# A helical minibinder against a fern Bet v I family protein

A tyrosine on a short helix marks this site on the Bet v I/Major latex protein domain-containing protein from Pteridaceae. Together with nearby leucines and small residues of a longer helix, it forms a nonpolar surface bordered by histidines and charged side chains.

Target sequence: MEVGGKVECAVAAKRMWKAAFEDGHTCMPKAVTHAISHVSYDGPGFSQGSLRTIHLHRSYAEHLSQEQHPQHVVYHVKEQLEKVDPQNFKMKGKFLEGGFLNILVKKYTQSVHIEGTSPNTCIVHWYVEYEALSEEHQAHILTVFQELVPLGYKAIESYLLSHDDYKE

Starting minibinder, 80 residues: SAARRARLAIMAAVFQLGIPPAEARRYLRRASPPGEPPTVEDMRRALEEIARENPDINPYNIEYVREMLDRLERRIRAAR

Computed backbone of the complex, before any changes:
């Protein structure tokens, strides 16, 4: 099963690639200050074969769970970077721990390609392949990914539009 | 489903509006009837209160969240 979409961004493709991926450990905590506490790697940074862990602020993680059972608090998202192609702004990752695992899906992967559309604009093409936790989750999975994936890129875009990071 | 709407509202407020998660939840709770899960209309009321009380938030970010709520409502109606 899969879901995908496009996010139109008013920043150059290379700039979005640096902020969201290549230097995401620096940018994400600044762009989403109250949600992401830090990003860590097992391996040489954002590169093929590395494990990327996005760590959430405890307050953010716990407030998200207050509408559901406390045993389902997610404090991190761990992803194995299966493909990283910085020349073409492409990546593929498999989620190993946290995120939506055992909440909505049994397993899922993402694939991302950032396409430059002008010197200062891009489109983020994203795809998620998943196995739903159950059939009754499927409509909700589509809604969650279709709203949450763009939310991350729009937060990074908003940060970049008000700062000079990665301009050249 | 209502719990998922609350989670989405908190995520949107934190990601787009730069609101701490405890504050986002307070806005959502104030806009909702006591003891009831939030509706999309409750989420809209919370958003407009955030915008009014936080005039330094970029209006484009407020509008992005407003459009997200409109999309969410259309999806809920289409699923019936």
């Amino acid at each position: 099963m899969e879901v995908g979409g496009k996010v139109e961004c008013a920043v150059a493709a290379k700039r979005m690639w640096k902020a969201a991926f290549e230097d995401g450990h620096t940018c994400m905590p600044k762009a989403v200050t109250h949600a992401i506490s830090h990003v860590s790697y097992d391996g040489p940074g954002f590169s093929q074969g590395s494990l990327r862990t996005i760590h959430l602020h405890r307050s953010y993680a716990e407030h998200l769970s207050q509408e559901q059972h406390p045993q389902h608090v997610v404090y991190h998202v761990k992803e194995q970077l299966e493909k990283v192609d910085p020349q073409n702004f492409k990546m593929k990752g498999k989620f190993l721990e946290g995120g939506f695992l055992n909440i909505l899906v049994k397993k899922y992967t993402q694939s991302v390609h950032i396409e430059g559309t002008s010197p200062n604009t891009c489109i983020v093409h994203w795809y998620v392949e998943y196995e739903a936790l159950s059939e009754e989750h499927q409509a909700h999975i589509l809604t969650v990914f279709q709203e949450l994936v763009p939310l991350g890129y729009k937060a990074i875009e908003s940060y970049l539009l008000s700062h000079d990071d990665y301009k050249e | 489903s209502a719990a998922r709407r609350a989670r989405l509202a908190i995520m949107a407020a934190v990601f787009q509006l730069g609101i701490p998660p405890a504050e986002a939840r307070r806005y959502l709770r104030r806009a909702s009837p006591p003891g009831e899960p939030p509706t999309v209309e409750d989420m809209r009321r919370a958003l407009e209160e955030i915008a009014r009380e936080n005039p330094d938030i970029n209006p484009y970010n407020i509008e992005y969240v407003r459009e997200m709520l409109d999309r969410l409502e259309r999806r809920i109606r289409a699923a019936r």

All structures and outcomes described here come from computation, not from measurement.

The binder's first helix lays Met11, Val14 and Phe15 against that tyrosine, Tyr60. Its second helix meets the target around His63, while Arg71 and Arg75 on its fourth form salt bridges with target Glu147. Each candidate is made from and compared with the current lead, initially this design.

## R7F

In this binder, R7F is predicted to reduce binding. Arg7, on helix 1, rests against target Leu64. Phenylalanine keeps that contact and adds Gln68 and Phe100, while binder Pro21 loses target Ser59. The added packing may not compensate for losing a flexible, charged side chain. Arg7 stays.

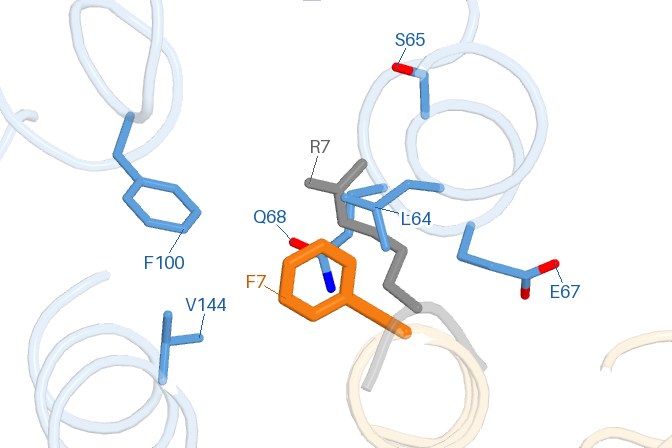
R7F, with the old side chain in gray, the new in orange, and target residues including Leu64, Gln68 and Phe100 in blue. Here and below, any dashes link polar atoms that lie close in one sampled model; the description keeps to bonds found in a majority of the models.

## R4L

The modelled interaction of the R4L variant gains strength over the current lead. Arg4, early in helix 1, lies against target His140 and hydrogen-bonds to it. Leucine gives up the bond but touches both His140 and Val144, suggesting that this patch prefers a compact nonpolar group. This candidate becomes the lead.

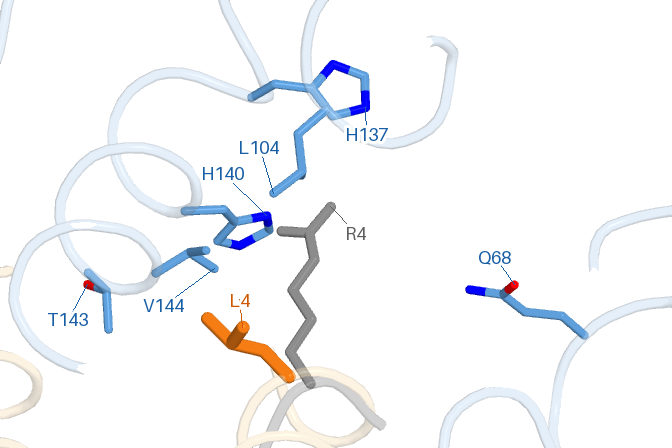
R4L among target Leu104, His140 and Val144.

## Q16K

The binding outlook for Q16K is likely neutral. Like Gln16, the lysine on helix 1 contacts target Leu151 and Lys154, and it adds hydrogen bonds to Ser158 and the Lys154 backbone. Binder Ala12 loses Leu151, and the new bonds may gain little in competition with water. The lead is unchanged.

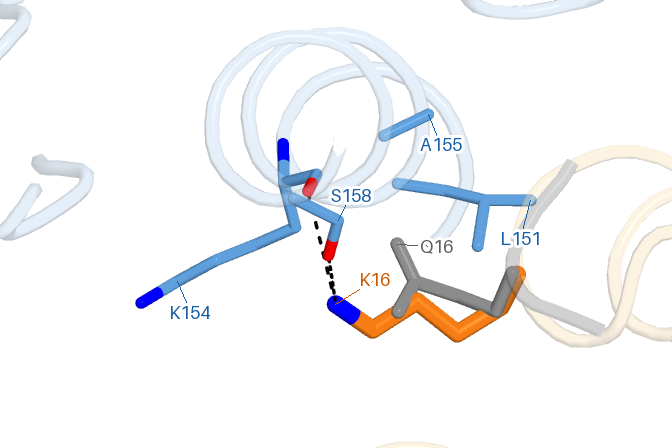
Q16K beside target Leu151, Lys154 and Ser158.

## L8I/V14K/R71E

In this binder, L8I/V14K/R71E lowers predicted binding. On helix 1, Ile8 keeps target Leu148 and adds Thr143, Val144 and Glu147. Lys14 abandons valine's packing against His34, Ala35 and Tyr60, forming a backbone hydrogen bond to His34 and a salt bridge with Glu67. On helix 4, Glu71 loses the bridge to target Glu147.

The binder shifts, perhaps because a charge fits poorly in valine's niche, although no replacement is tested alone. None is kept.

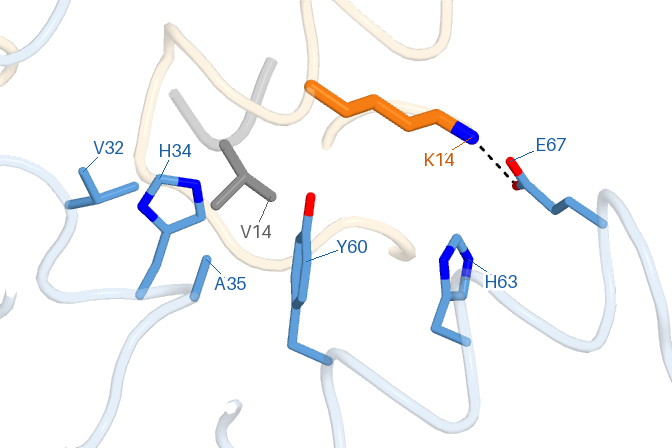
V14K with target His34, Ala35, Tyr60 and Glu67.

## A13L

The A13L variant roughly keeps the computed interaction strength of the current lead. Neither side chain at this helix 1 position engages the target steadily, so the extra bulk apparently has nothing to cover. Neighbouring Val14 loses target Ala35, and the lead retains Ala13.

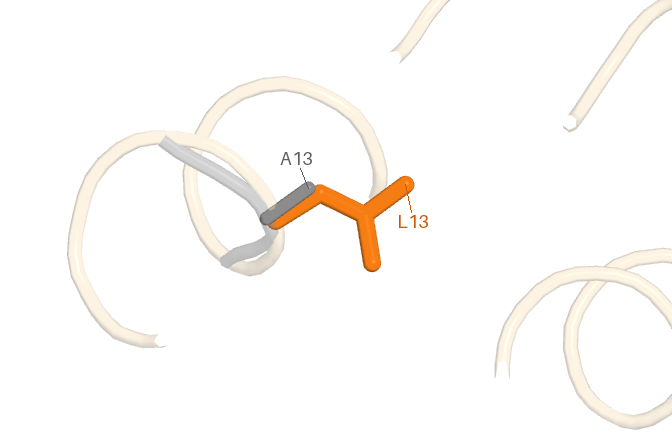
A13L, with no target residue near enough to be drawn.

## R7V/L8R/M68N

The predicted binding outlook for R7V/L8R/M68N is strongly negative. Val7 loses target Leu64, Arg8 trades Leu148 for a salt bridge with Glu147, and Asn68 on helix 4 gives up methionine's contact with that glutamate. Binder Arg71 also loses its bridge, and Arg75 lets go of target Thr143 and Gln146. Arg8 may compete with helix 4 for Glu147, but the effects cannot be separated. The lead stands.

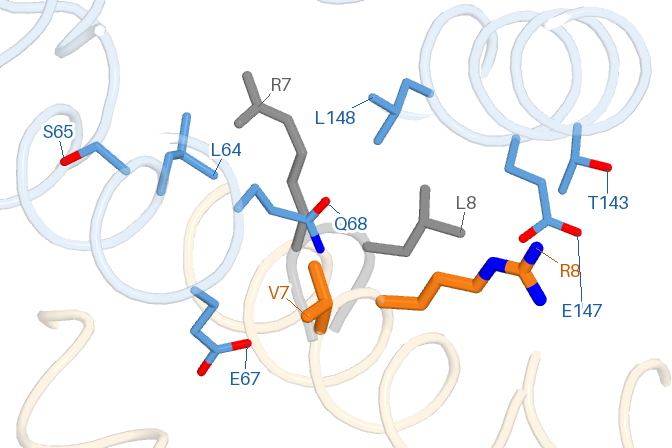
L8R and R7V with target Leu64, Glu67, Glu147 and Leu148.

## S1H/I19H/R25H

In this binder, S1H/I19H/R25H is expected to reduce binding sharply. In the lead, loop residues Ser1 and Ile19 only graze target His140 and His34, respectively, while Arg25 on helix 2 hydrogen-bonds to Gln66 and the His63 backbone. Histidine may be too short to replace that arginine, but the variant cannot be placed reliably and the cause remains open. It is set aside.

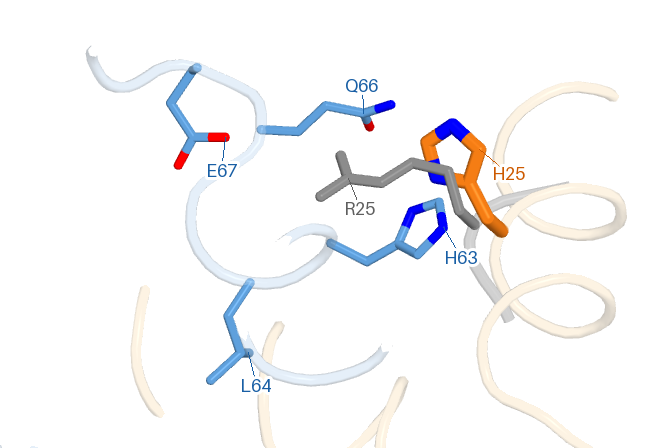
R25H, laid onto the earlier design's pose, near target His63, Gln66 and Glu67.

## Q16W/A22L/Y64W

The modelled interaction of Q16W/A22L/Y64W loses much strength against the current lead. Binder Gln16 and Tyr64, on helices 1 and 4, share target Leu151 and Lys154, while Ala22 on helix 2 brushes His63. Two tryptophans could crowd the shared patch, though there is no dependable pose to confirm this. The replacements are dropped.

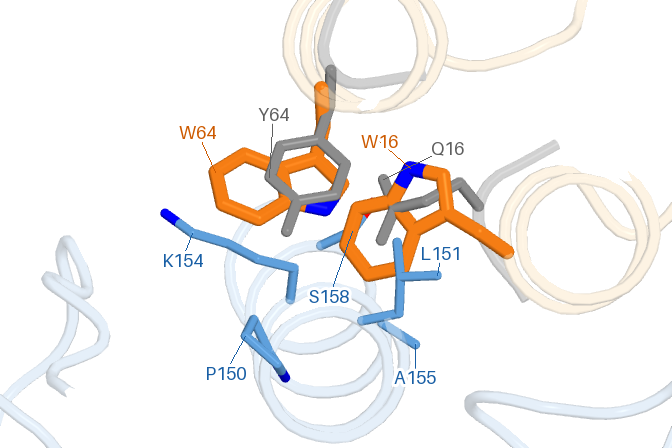
Q16W and Y64W with target Pro150, Leu151 and Lys154.

## A6Y/Q16K/E41D

The predicted binding outlook for A6Y/Q16K/E41D is positive. Ala6 on helix 1 has no steady partner in the lead, whereas tyrosine reaches target Leu64, Ser65 and Gln66. Lys16 exchanges glutamine's packing for hydrogen bonds to Ser158 and the Lys154 backbone. Position 41, on helix 3, makes no lasting contact in either form. Binder Arg25 also moves its hydrogen bond from the backbone of target His63 to that of Ser65.

Since Q16K alone is about neutral, the broad tyrosine ring is a plausible source of the gain, though it is not isolated. All three replacements enter the new lead.

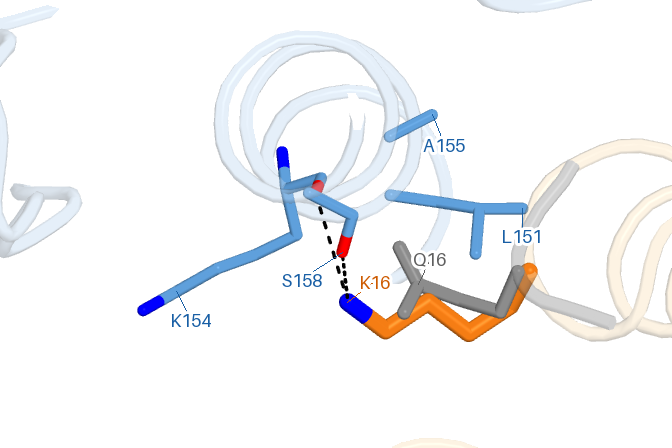
Q16K near target Lys154, Ala155 and Ser158.

## L4R/Y6A/D41E

In this binder, L4R/Y6A/D41E greatly reduces predicted binding. These reversions remove Leu4, now against target Leu104 and His140, and the Tyr6 ring on Leu64, Ser65 and Gln66. Lost packing seems a likelier cause than the conservative change at noncontacting position 41, but no trustworthy pose emerges. The lead holds.

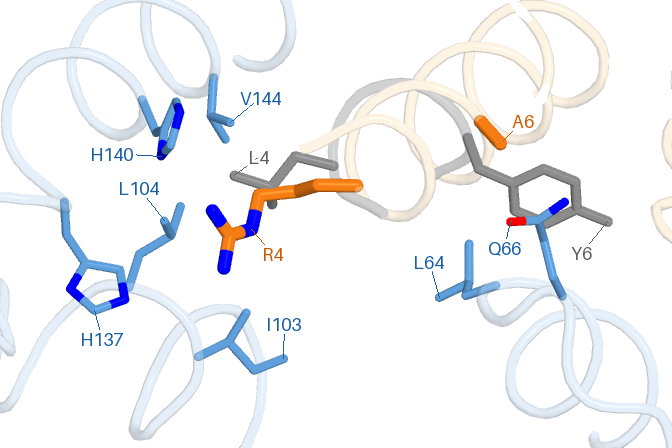
L4R and Y6A, laid onto the earlier design's pose, with target Leu64, Gln66, Leu104 and His140.

## M68F

The computed interaction of the M68F variant is weaker than the current lead's. Both side chains lie against target Glu147. Some packing is gained elsewhere, but binder Tyr6 loses target Leu64 and Ser65, and Met11 loses Tyr60. The rigid ring on helix 4 may disturb the seating of helix 1. Met68 stays.

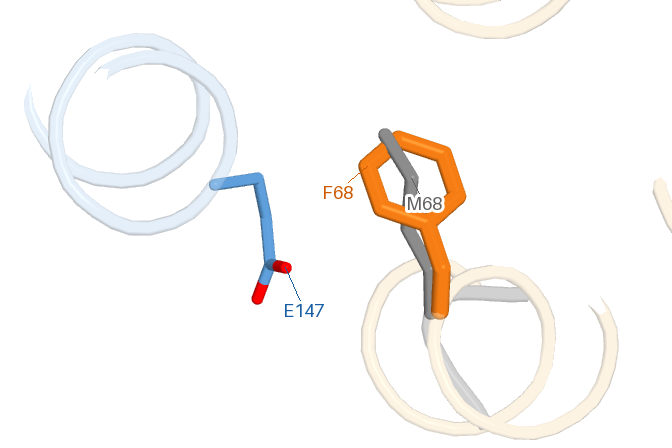
M68F beside target Glu147.

## R71I

The expected binding outlook for R71I is strongly negative. Isoleucine still touches target Glu147 but cannot form arginine's salt bridge. New packing by binder Leu4, Met68 and Arg75 does not compensate, and helix 2 loses contacts at target His63 and Ser65. This single replacement suggests that the charge pair matters, and Arg71 is retained.

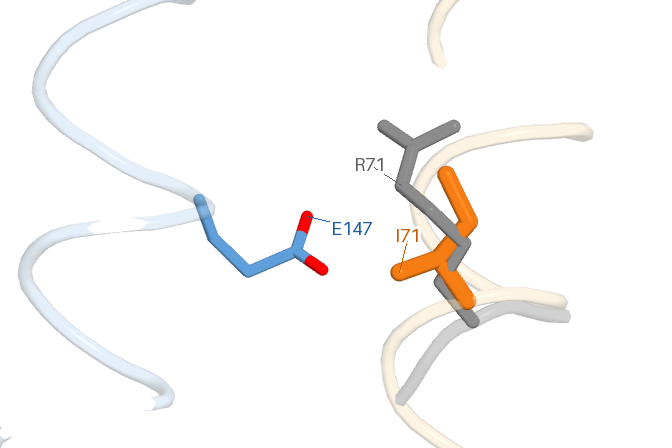
R71I beside target Glu147.

## L8Q/V14H/Y64V

In this binder, L8Q/V14H/Y64V is predicted to weaken binding severely. In the lead, Leu8 covers target Leu148, Val14 nestles against His34, Ala35 and Tyr60, and Tyr64 lies along Lys154. More polar groups on helix 1 and a shorter one on helix 4 probably match these surfaces poorly, but the variant's placement is too uncertain to tell. It is not carried forward.

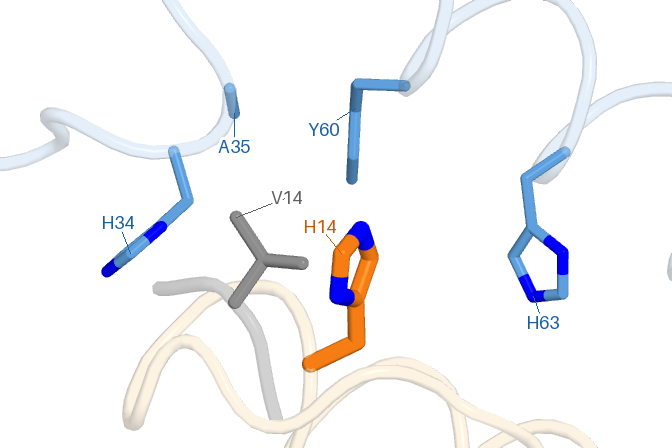
V14H among target His34, Ala35, Tyr60 and His63.

## L4R/Y6A/M68F

The modelled interaction of L4R/Y6A/M68F loses strength against the current lead. Arg4 keeps target His140 but not Leu104, Ala6 loses the tyrosine's contacts, and Phe68 remains on Glu147. Binder Ile10 slides from target Leu64 to His63. The contacts do not explain why the decline is milder than with L4R/Y6A/D41E. The lead is unchanged.

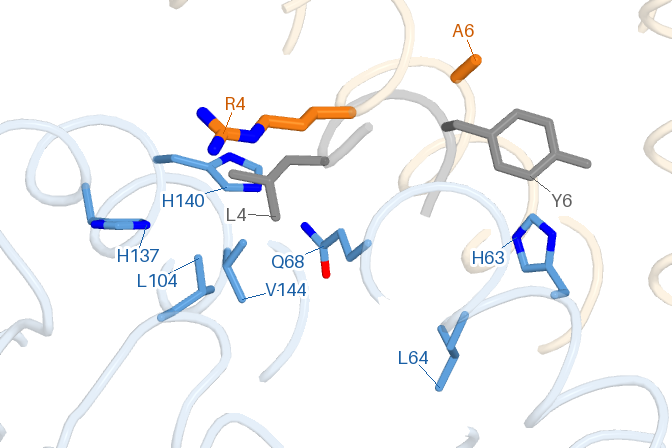
L4R and Y6A with target His63, Leu64, Leu104 and His140.

## V14F/K16Q/G18H

The predicted binding outlook for V14F/K16Q/G18H is strongly negative. Phe14 loses valine's contacts and finds no steady substitute. Gln16 leaves target Lys154 and Ser158 for Tyr60 and Leu151. In the following loop, where glycine only skims target His34, His18 hydrogen-bonds to the Ala31 backbone.

The binder shifts, parting Leu4 from target Leu104 and Tyr6 from Leu64. Phenylalanine may be too large for valine's niche, although the other replacements could contribute. None is adopted.

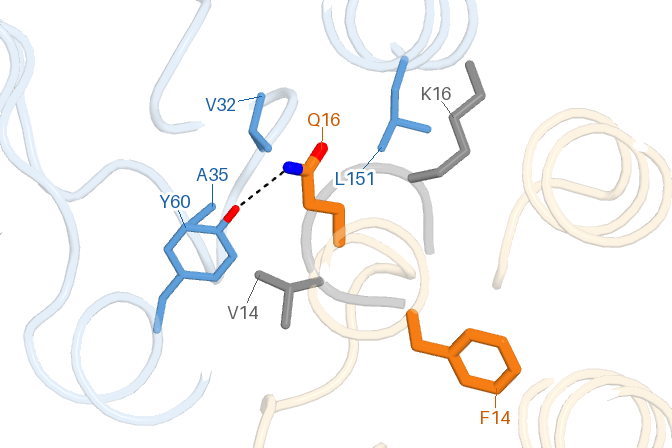
K16Q and V14F, with the old binder laid onto the new pose, near target Val32, Ala35, Tyr60 and Leu151.

## R4L/A6Y/Q16K/E41D

The best design overall carries R4L/A6Y/Q16K/E41D. Its predicted binding is far better than that of the starting design, and its interface is modelled with confidence.

Final sequence: SAALRYRLAIMAAVFKLGIPPAEARRYLRRASPPGEPPTVDDMRRALEEIARENPDINPYNIEYVREMLDRLERRIRAAR

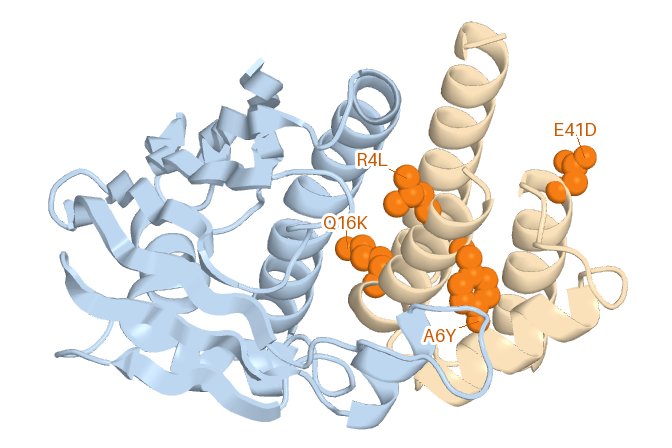
The final complex, with the target pale blue, the binder pale orange and the R4L/A6Y/Q16K/E41D side chains as orange spheres.

## What the target wants from a binder

The predictions favor a nonpolar face on helix 1. Binder Leu8, Ile10, Met11, Val14 and Phe15 cover the surface around target Tyr60, Leu64, Leu148 and Leu151, although positions 10, 11 and 15 are never varied. Leucine at 4 and, probably, tyrosine at 6 extend this packing, while arginine outperforms phenylalanine at 7.

Around that core, they favor long side chains: Arg71 paired with target Glu147, flexible Met68 beside it, and Arg25 and Arg75 supplying hydrogen bonds. Glutamine and lysine serve about equally at 16.

The predictions disfavor replacing the charge at 71 with a nonpolar group or putting phenylalanine at 68. Less certainly, because the evidence comes from combined replacements, they argue against bulk or charge at 14, polar residues at 8, and tryptophans at both 16 and 64.